Substitutions in a nanobody directed at a molybdopterin synthase sulfur carrier subunit

The target was the molybdopterin synthase sulfur carrier subunit from Gammaproteobacteria: MKNIKVLFFGKLKEIWENNHLNLKTESSNIEELYSELLKSASSEPFKSSIKVARNDEFCDWSTTIEDGDEVAFLPPASGG

The starting nanobody was: EVQLVESGGGLVQAGGSLRLSCVASGITLEGNVNAWYRQPPGNERDWVATIYRRGAYYADSVKGRFTVSRDNAKNTLYLQMNSLEPEDTATYYCWDDDADIWGQGTLVTVSS

Structure prediction before any mutation:
């Protein structure tokens, strides 16, 4: 069981109706964490359009998460 | 009043360099997601680069030529543009995610 802080940016804040969540999870990587987060989402944004960061550094979706990590989901900014 | 003001645009020859600045007032840029966009003449606004804390990412068309950075003490976002091409001609805008606001833009013209 891991305590993860999740940050949402851009339109993702509207989907989860929050700019952050604190989550206890058994997920082992960011992809699994995101699948778990989708259970509470109001819609399903395209995963391929989202950038992920672990502890302030951009990373791959396959990146392992550890207890106390901060994981951010950043959509590419859309043209206005 | 929350405001973003871009500057540093101008006329430059292909292969040249420019540095754009975006000064924020009424908001603090540190820790936010900030981005640069551009609107070529007669076209839609395109994403250029995004900065978040210790990292940045870029559109494929500018990768390796442009560098986004932020000076938190001056509350200013920068875009260093190198190896400029005529297709880089556009009005460049900065953007802040938290306030969801844009600047008024600065024109960059790249001549061949």
């Amino acid at each position: 069981m891991k305590n993860i802080k999740v940050l949402f940016f851009g339109k993702l804040k509207e989907i989860w109706e929050n700019n952050h969540l604190n989550l206890k999870t058994e997920s082992s990587n960011i992809e699994e964490l995101y699948s778990e987060l989708l259970k509470s989402a109001s819609s399903e944004p395209f995963k391929s359009s989202i950038k992920v960061a672990r502890n302030d550094e951009f990373c791959d979706w396959s990146t392992t998460i550890e207890d106390g990590d901060e994981v951010a989901f950043l959509p590419p900014a859309s043209g206005g | 009043e929350v405001q973003l003001v871009e500057s540093g645009g101008g006329l430059v020859q292909a292969g040249g360099s420019l540095r754009l600045s975006c000064v924020a007032s009424g908001i603090t840029l540190e820790g936010n997601v900030n981005a640069w966009y551009r609107q070529p003449p007669g076209n839609e606004r395109d994403w250029v680069a995004t900065i978040y804390r210790r990292g940045a990412y870029y559109a494929d068309s500018v990768k390796g030529r442009f560098t986004v950075s932020r000076d938190n003490a001056k509350n200013t976002l920068y875009l260093q543009m190198n190896s400029l091409e005529p297709e880089d001609t556009a009005t460049y805008y900065c953007w802040d995610d938290d306030a969801d606001i844009w600047g008024q833009g600065t024109l960059v013209t790249v001549s061949s």

The site comprised a hydrophobic patch on the target (Phe9, Ala53, Phe58, Ala72 and Leu74), flanked by Lys13, Lys51, an acidic group (Asp56, Glu57 and Glu70) and the tail from Pro75 onward. Residues are numbered sequentially along each chain, not by an antibody scheme. All structures and effects on binding reported here came from computation, not experiment. Each trial altered the best nanobody so far, the working design, and was compared with it.

Trial 1. In CDR2, tyrosine 52 was changed to lysine and arginine 53 to histidine. Tyr52 had lain against the target's Phe9, Ala53, Phe58, Ala72 and Leu74, while Arg53 formed salt bridges with target Asp56 and Glu70. The variant was predicted to bind far more weakly. It could not be placed reliably, plausibly because it put a charge on the hydrophobic patch while removing one from the acidic group.

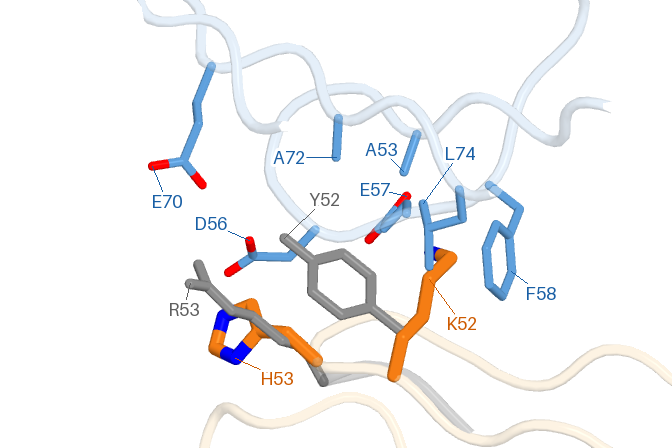
Tyrosine 52 to lysine and arginine 53 to histidine, overlaid on the earlier pose near target Asp56, Phe58, Glu70 and Leu74, with old side chains gray, new ones orange and target residues blue. Each close-up shows one of several predicted models, with close polar atoms joined by dashes; the text follows the consensus of the predictions, so the two can differ.

Trial 2. Glycine 55 (CDR2) became leucine, and aspartate 97 (CDR3) became asparagine. Gly55 had grazed target Asp56 and Phe58; Asp97 had a hydrogen bond to the target's Gly10 backbone and a salt bridge with its Lys13. Predicted binding was essentially unchanged, and the pair was not kept. Leu55 rested against target Asp56, Glu57 and Phe58. Asn97 retained the Gly10 bond, touched target Phe9 and replaced the salt bridge with a hydrogen bond from its own backbone to Lys13. Gains and losses may have cancelled.

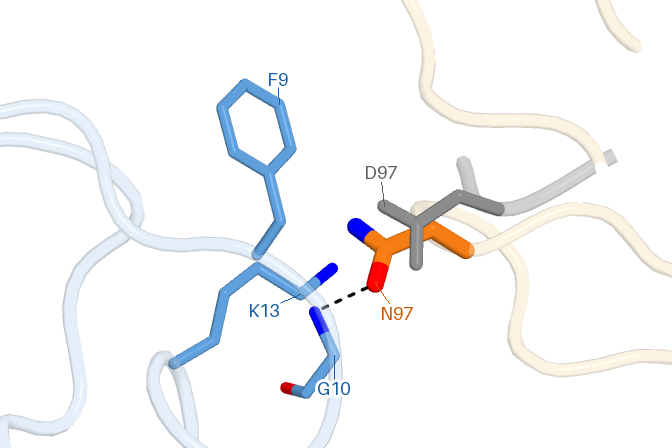
Aspartate 97 to asparagine, beside target Phe9, Gly10 and Lys13.

Trial 3. Valine 33 (CDR1), which touched target Phe9 and Leu74, was changed to phenylalanine, and aspartate 98 (CDR3), at the fringe of target Lys13, to alanine. The pair outperformed the working design in silico, and both were carried forward. Phe33 kept the valine's contacts and reached target Pro75, while Ala98 remained peripheral. The nanobody's Trp95 and Trp102 now met target Ala77, although its Tyr57 lost a hydrogen bond to the target's Pro75 backbone. Fuller hydrophobic coverage was a plausible cause, but neither substitution was tested alone.

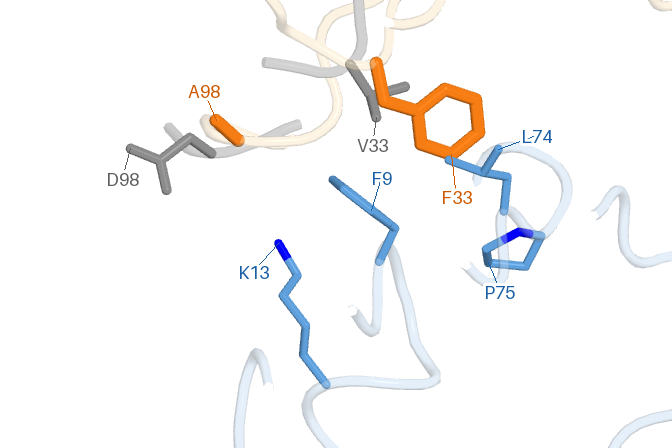
Valine 33 to phenylalanine and aspartate 98 to alanine, with target Phe9, Lys13, Leu74 and Pro75.

Trial 4. Phenylalanine 33, in contact with target Phe9, Leu74 and Pro75, was changed to isoleucine. This was expected to hurt binding severely, and no dependable pose emerged. A branched chain may cover the patch less well than a ring, but the contacts did not explain so large a loss, since the similar valine had served at the start.

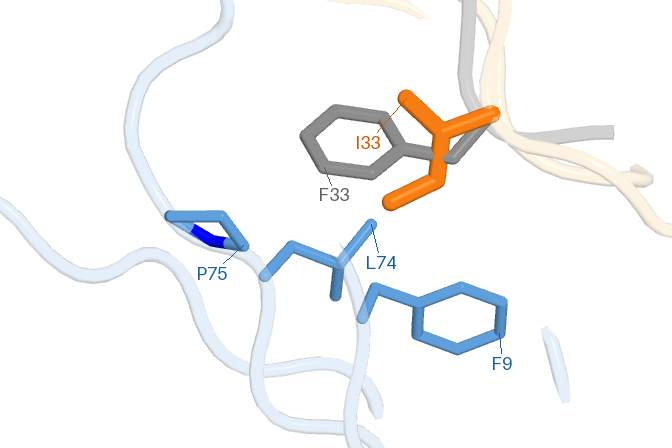
Phenylalanine 33 to isoleucine, near target Phe9, Leu74 and Pro75.

Trial 5. Phenylalanine 33 to leucine was combined with aspartate 97 to phenylalanine. Phe33 had covered target Phe9, Leu74 and Pro75; Asp97 now touched target Phe9 besides bonding to Gly10 and Lys13. In silico, the variant underperformed by a wide margin, leaving its position uncertain. Phenylalanine could supply neither of the aspartate's polar side-chain bonds, although the loss of the ring at 33 may also have mattered.

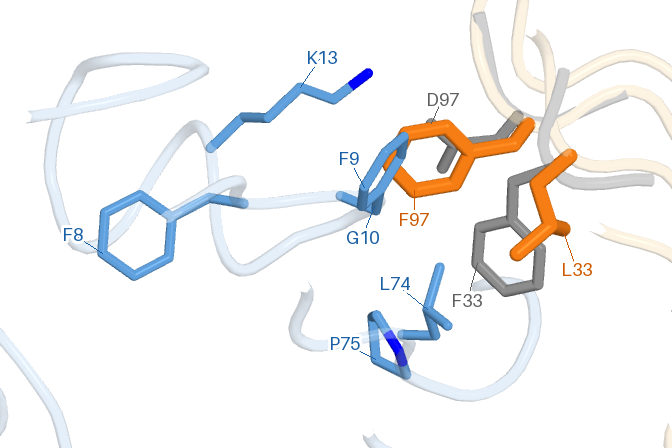
Phenylalanine 33 to leucine and aspartate 97 to phenylalanine, overlaid on the earlier pose by target Phe9, Gly10, Lys13 and Leu74.

Trial 6. Glycine 55, at the edge of target Asp56 and Phe58, was changed to tryptophan, and aspartate 97, the partner of target Gly10 and Lys13, to asparagine. Much weaker binding was predicted, with no trustworthy model of the complex. Asn97 had been tolerated in the different context of trial 2, so suspicion fell on the tryptophan, which may have crowded the target's acidic loop.

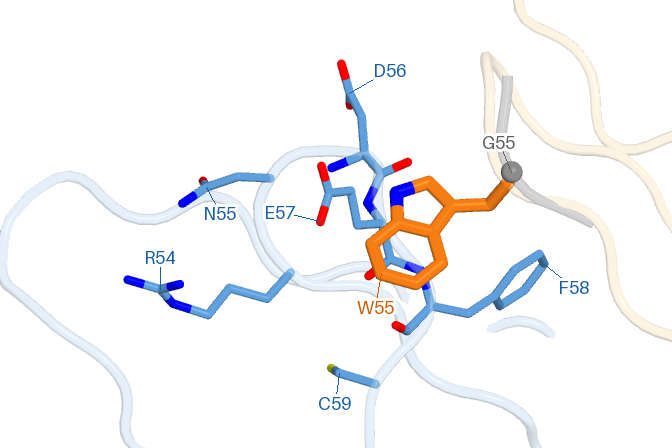
Glycine 55 to tryptophan, overlaid on the earlier pose beside target Asp56, Glu57 and Phe58.

Trial 7. Phenylalanine 33 to tryptophan replaced the ring adjoining target Phe9, Leu74 and Pro75. The variant underperformed heavily in silico and had no reliable pose. Aromatic character was apparently insufficient, perhaps because the larger indole did not fit the space.

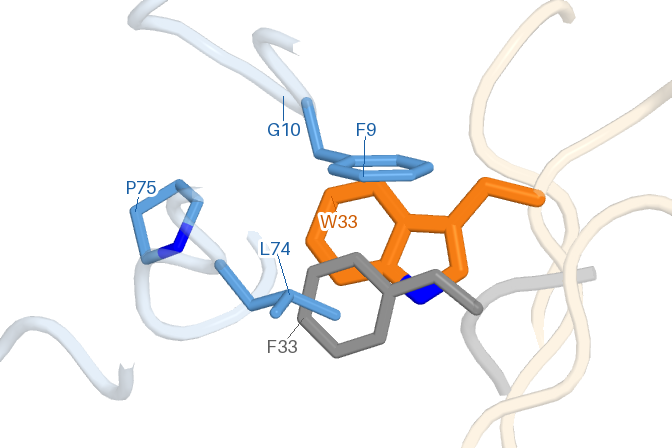
Phenylalanine 33 to tryptophan, with target Phe9, Gly10, Leu74 and Pro75.

Trial 8. Phenylalanine 33 was changed to arginine and tryptophan 95 (CDR3) to phenylalanine. The former had touched target Phe9, Leu74 and Pro75, the latter target Ala77. Together they were expected to hurt greatly, and the binding mode was unresolved. Arginine probably suited the nonpolar surface poorly; the effect of the smaller ring at 95 could not be separated.

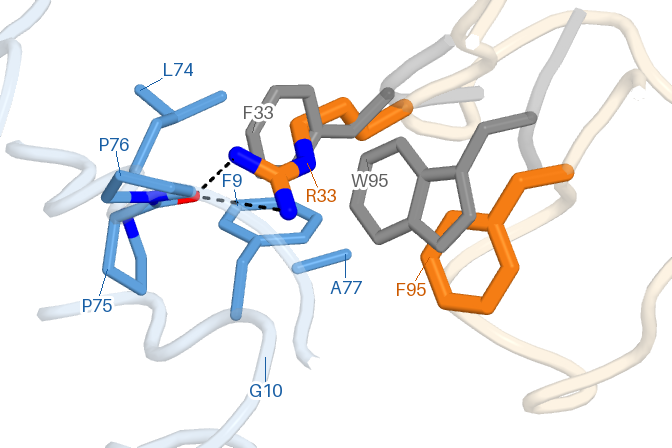
Phenylalanine 33 to arginine and tryptophan 95 to phenylalanine, near target Phe9, Leu74, Pro75 and Ala77.

Trial 9. Aspartate 97, which engaged target Phe9, Gly10 and Lys13, was changed to threonine. Predicted binding weakened sharply, and no convincing complex formed. Lost charge was unlikely to be the whole explanation, given the earlier tolerance of asparagine. Threonine also lacks the side-chain carbonyl oxygen that probably allowed both to accept a hydrogen bond from the target's backbone.

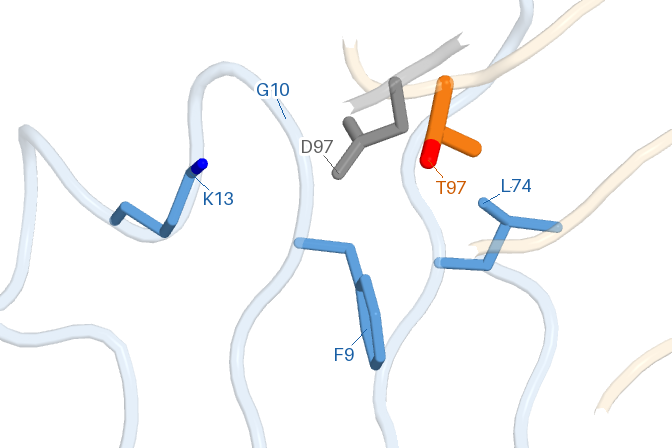
Aspartate 97 to threonine, beside target Phe9, Gly10 and Lys13.

Trial 10. Tyrosine 52 to leucine was paired with arginine 53 to threonine. Tyr52 had spanned the hydrophobic patch, and Arg53 had bridged target Asp56 and Glu70. The variant fell far short of the working design in silico and could not be positioned with confidence. Both less hydrophobic coverage and the missing salt bridges could have contributed.

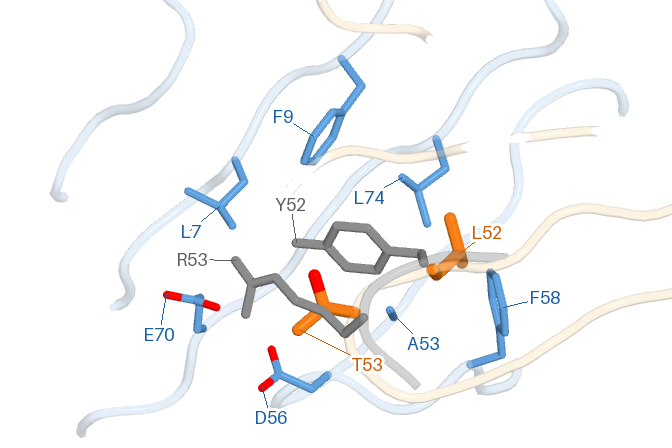
Tyrosine 52 to leucine and arginine 53 to threonine, overlaid on the earlier pose near target Phe9, Asp56, Phe58 and Glu70.

Trial 11. Tyrosine 52 to leucine was tested alone, at the contact with target Phe9, Ala53, Phe58, Ala72 and Leu74. It was predicted to bind more weakly, again without a secure pose. Leucine, though hydrophobic, presumably could not match the ring's breadth. The loss was smaller than in trial 10, suggesting that Arg53 made its own contribution.

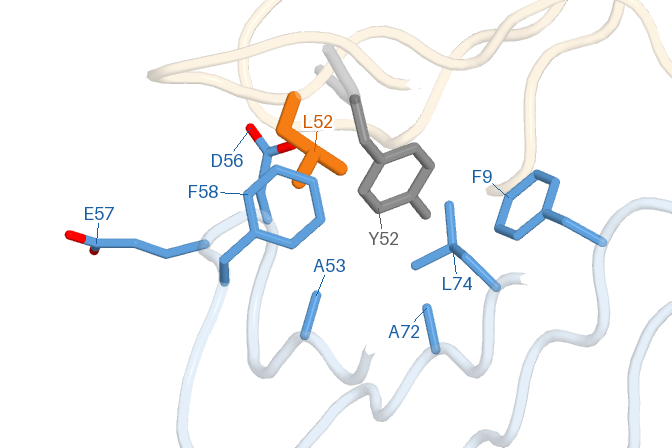
Tyrosine 52 to leucine, among target Phe9, Ala53, Phe58, Ala72 and Leu74.

Trial 12. Threonine 50 (CDR2), which only brushed target Phe58, was changed to tyrosine. The variant was predicted to bind far more tightly and became the working design. Tyr50 lay against target Lys51 and Phe58, and the nanobody's framework Trp47 also gained contact with Lys51. The ring probably filled underused space, where an aromatic neighbor and the lysine's hydrocarbon stem both offered suitable surfaces.

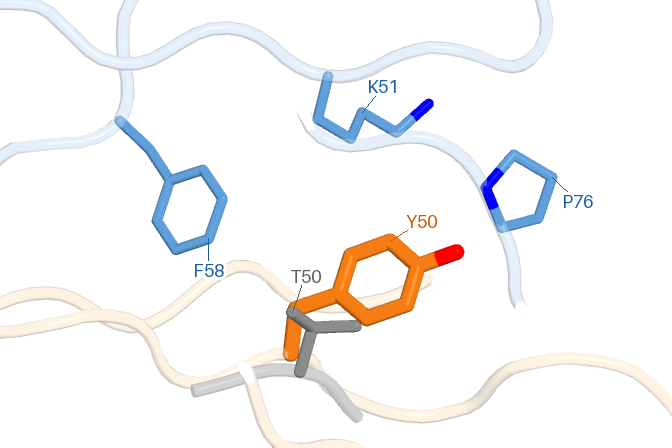
Threonine 50 to tyrosine, with target Lys51, Phe58 and Pro76.

Trial 13. Phenylalanine 33, now touching target Phe9 and Leu74, was changed to arginine, and arginine 54 (CDR2), salt-bridged to target Glu57, to lysine. A large loss of affinity was predicted, and the pose was indeterminate. Lysine preserved the charge at 54, so arginine on the hydrophobic patch, shared with trial 8, was the likelier cause, although it was never isolated.

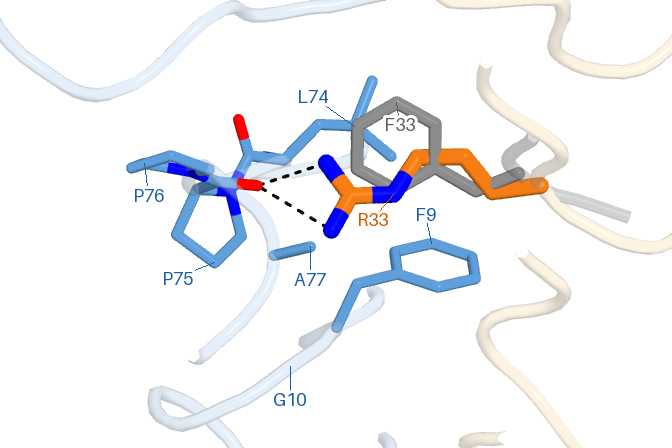
Phenylalanine 33 to arginine, near target Phe9, Leu74 and Pro75.

Trial 14. Tyrosine 57 (CDR2) became aspartate, and aspartate 97 became glutamate. Tyr57 had rested on target Lys51 and Phe58; Asp97 had engaged target Phe9, Gly10 and Lys13. The pair was expected to help, and both substitutions were retained. Asp57 formed a salt bridge with Lys51 while still touching Phe58. Glu97 kept the aspartate's interactions and fitted more closely against Gly10, although the nanobody's Arg54 lost its bridge to target Glu57. Either the new charge pair or the longer acid could have produced the gain.

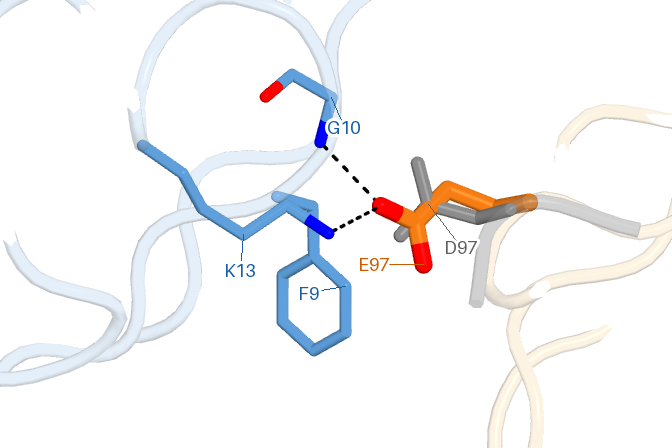
Aspartate 97 to glutamate, beside target Phe9, Gly10 and Lys13.

Trial 15. Aspartate 57, salt-bridged to target Lys51 and touching target Phe58, was changed to glutamate. The variant performed about equally in silico and was not adopted. Glu57 kept the Phe58 contact but lost the salt bridge, suggesting that this bridge was not essential.

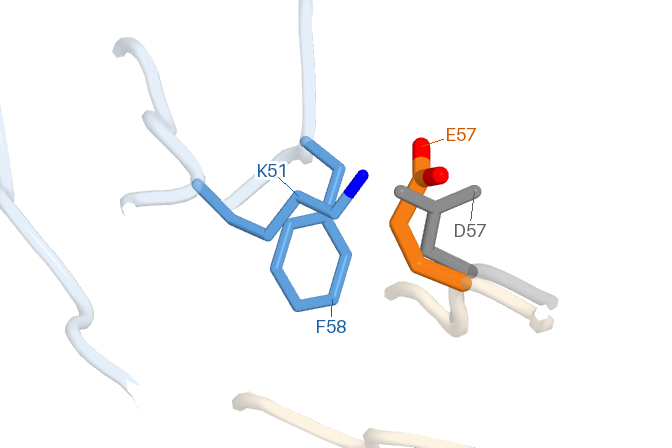
Aspartate 57 to glutamate, with target Lys51 and Phe58.

Trial 16. Glycine 55, in marginal contact with target Asp56 and Phe58, was changed to methionine. The substitution was expected to hurt considerably. Met55 reached target Ala53, Asp56, Glu57 and Phe58, but the nanobody's Trp47 and Tyr50 lost target Lys51, and its Tyr52 lost target Ala53. The added side chain may have displaced more valuable aromatic contacts, although this did not explain why leucine had been tolerated in an earlier design.

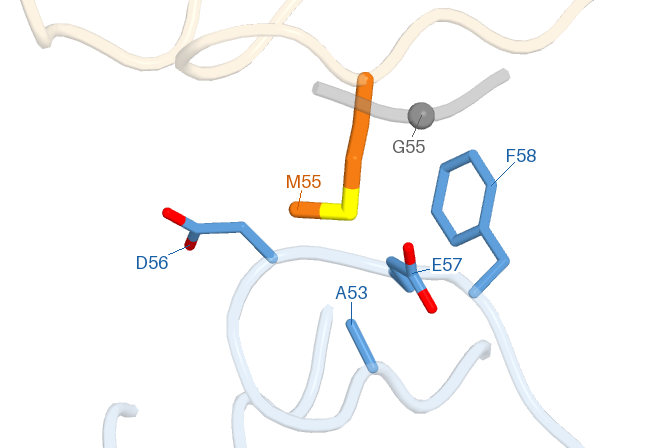
Glycine 55 to methionine, against target Ala53, Asp56, Glu57 and Phe58.

The best design overall came from trial 14 and carried Phe33, Tyr50, Asp57, Glu97 and Ala98. It far outperformed the starting nanobody in silico, and its interface was modelled with confidence.

Its sequence was: EVQLVESGGGLVQAGGSLRLSCVASGITLEGNFNAWYRQPPGNERDWVAYIYRRGADYADSVKGRFTVSRDNAKNTLYLQMNSLEPEDTATYYCWDEAADIWGQGTLVTVSS

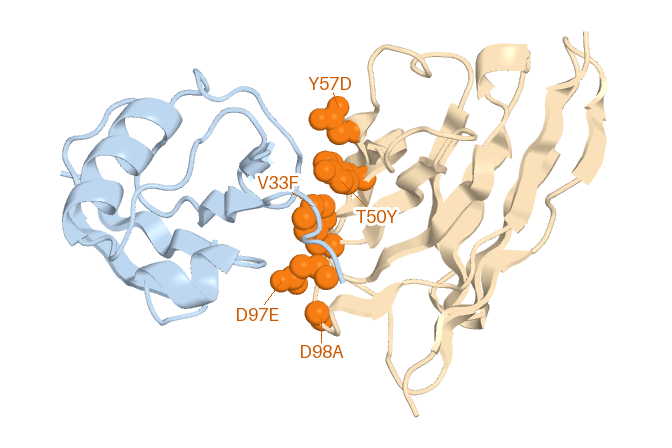
The final complex, with the target pale blue, the nanobody pale orange and side chains differing from the start as orange spheres.

For this target, the predictions favored an aromatic core on the binder: Phe33 against target Phe9 and Leu74, Tyr52 across the hydrophobic patch, and Tyr50 against target Lys51 and Phe58, the clearest single gain. Around it, they favored complementary charges, with binder Arg53 and Arg54 facing the target's acidic group and a carboxylate at 97 meeting the target's Gly10 backbone and Lys13. Either acid was acceptable at binder position 57. The binder's Tyr37, Trp95 and Trp102 held the target's tail at Ala77, though none was varied alone.

The predictions argued against replacing the binder's Phe33 or Tyr52 with aliphatic or basic residues, enlarging 33 to tryptophan, or placing threonine at 97. Position 55 was best left as glycine, since no larger side chain tried there was expected to help, even when it added contacts.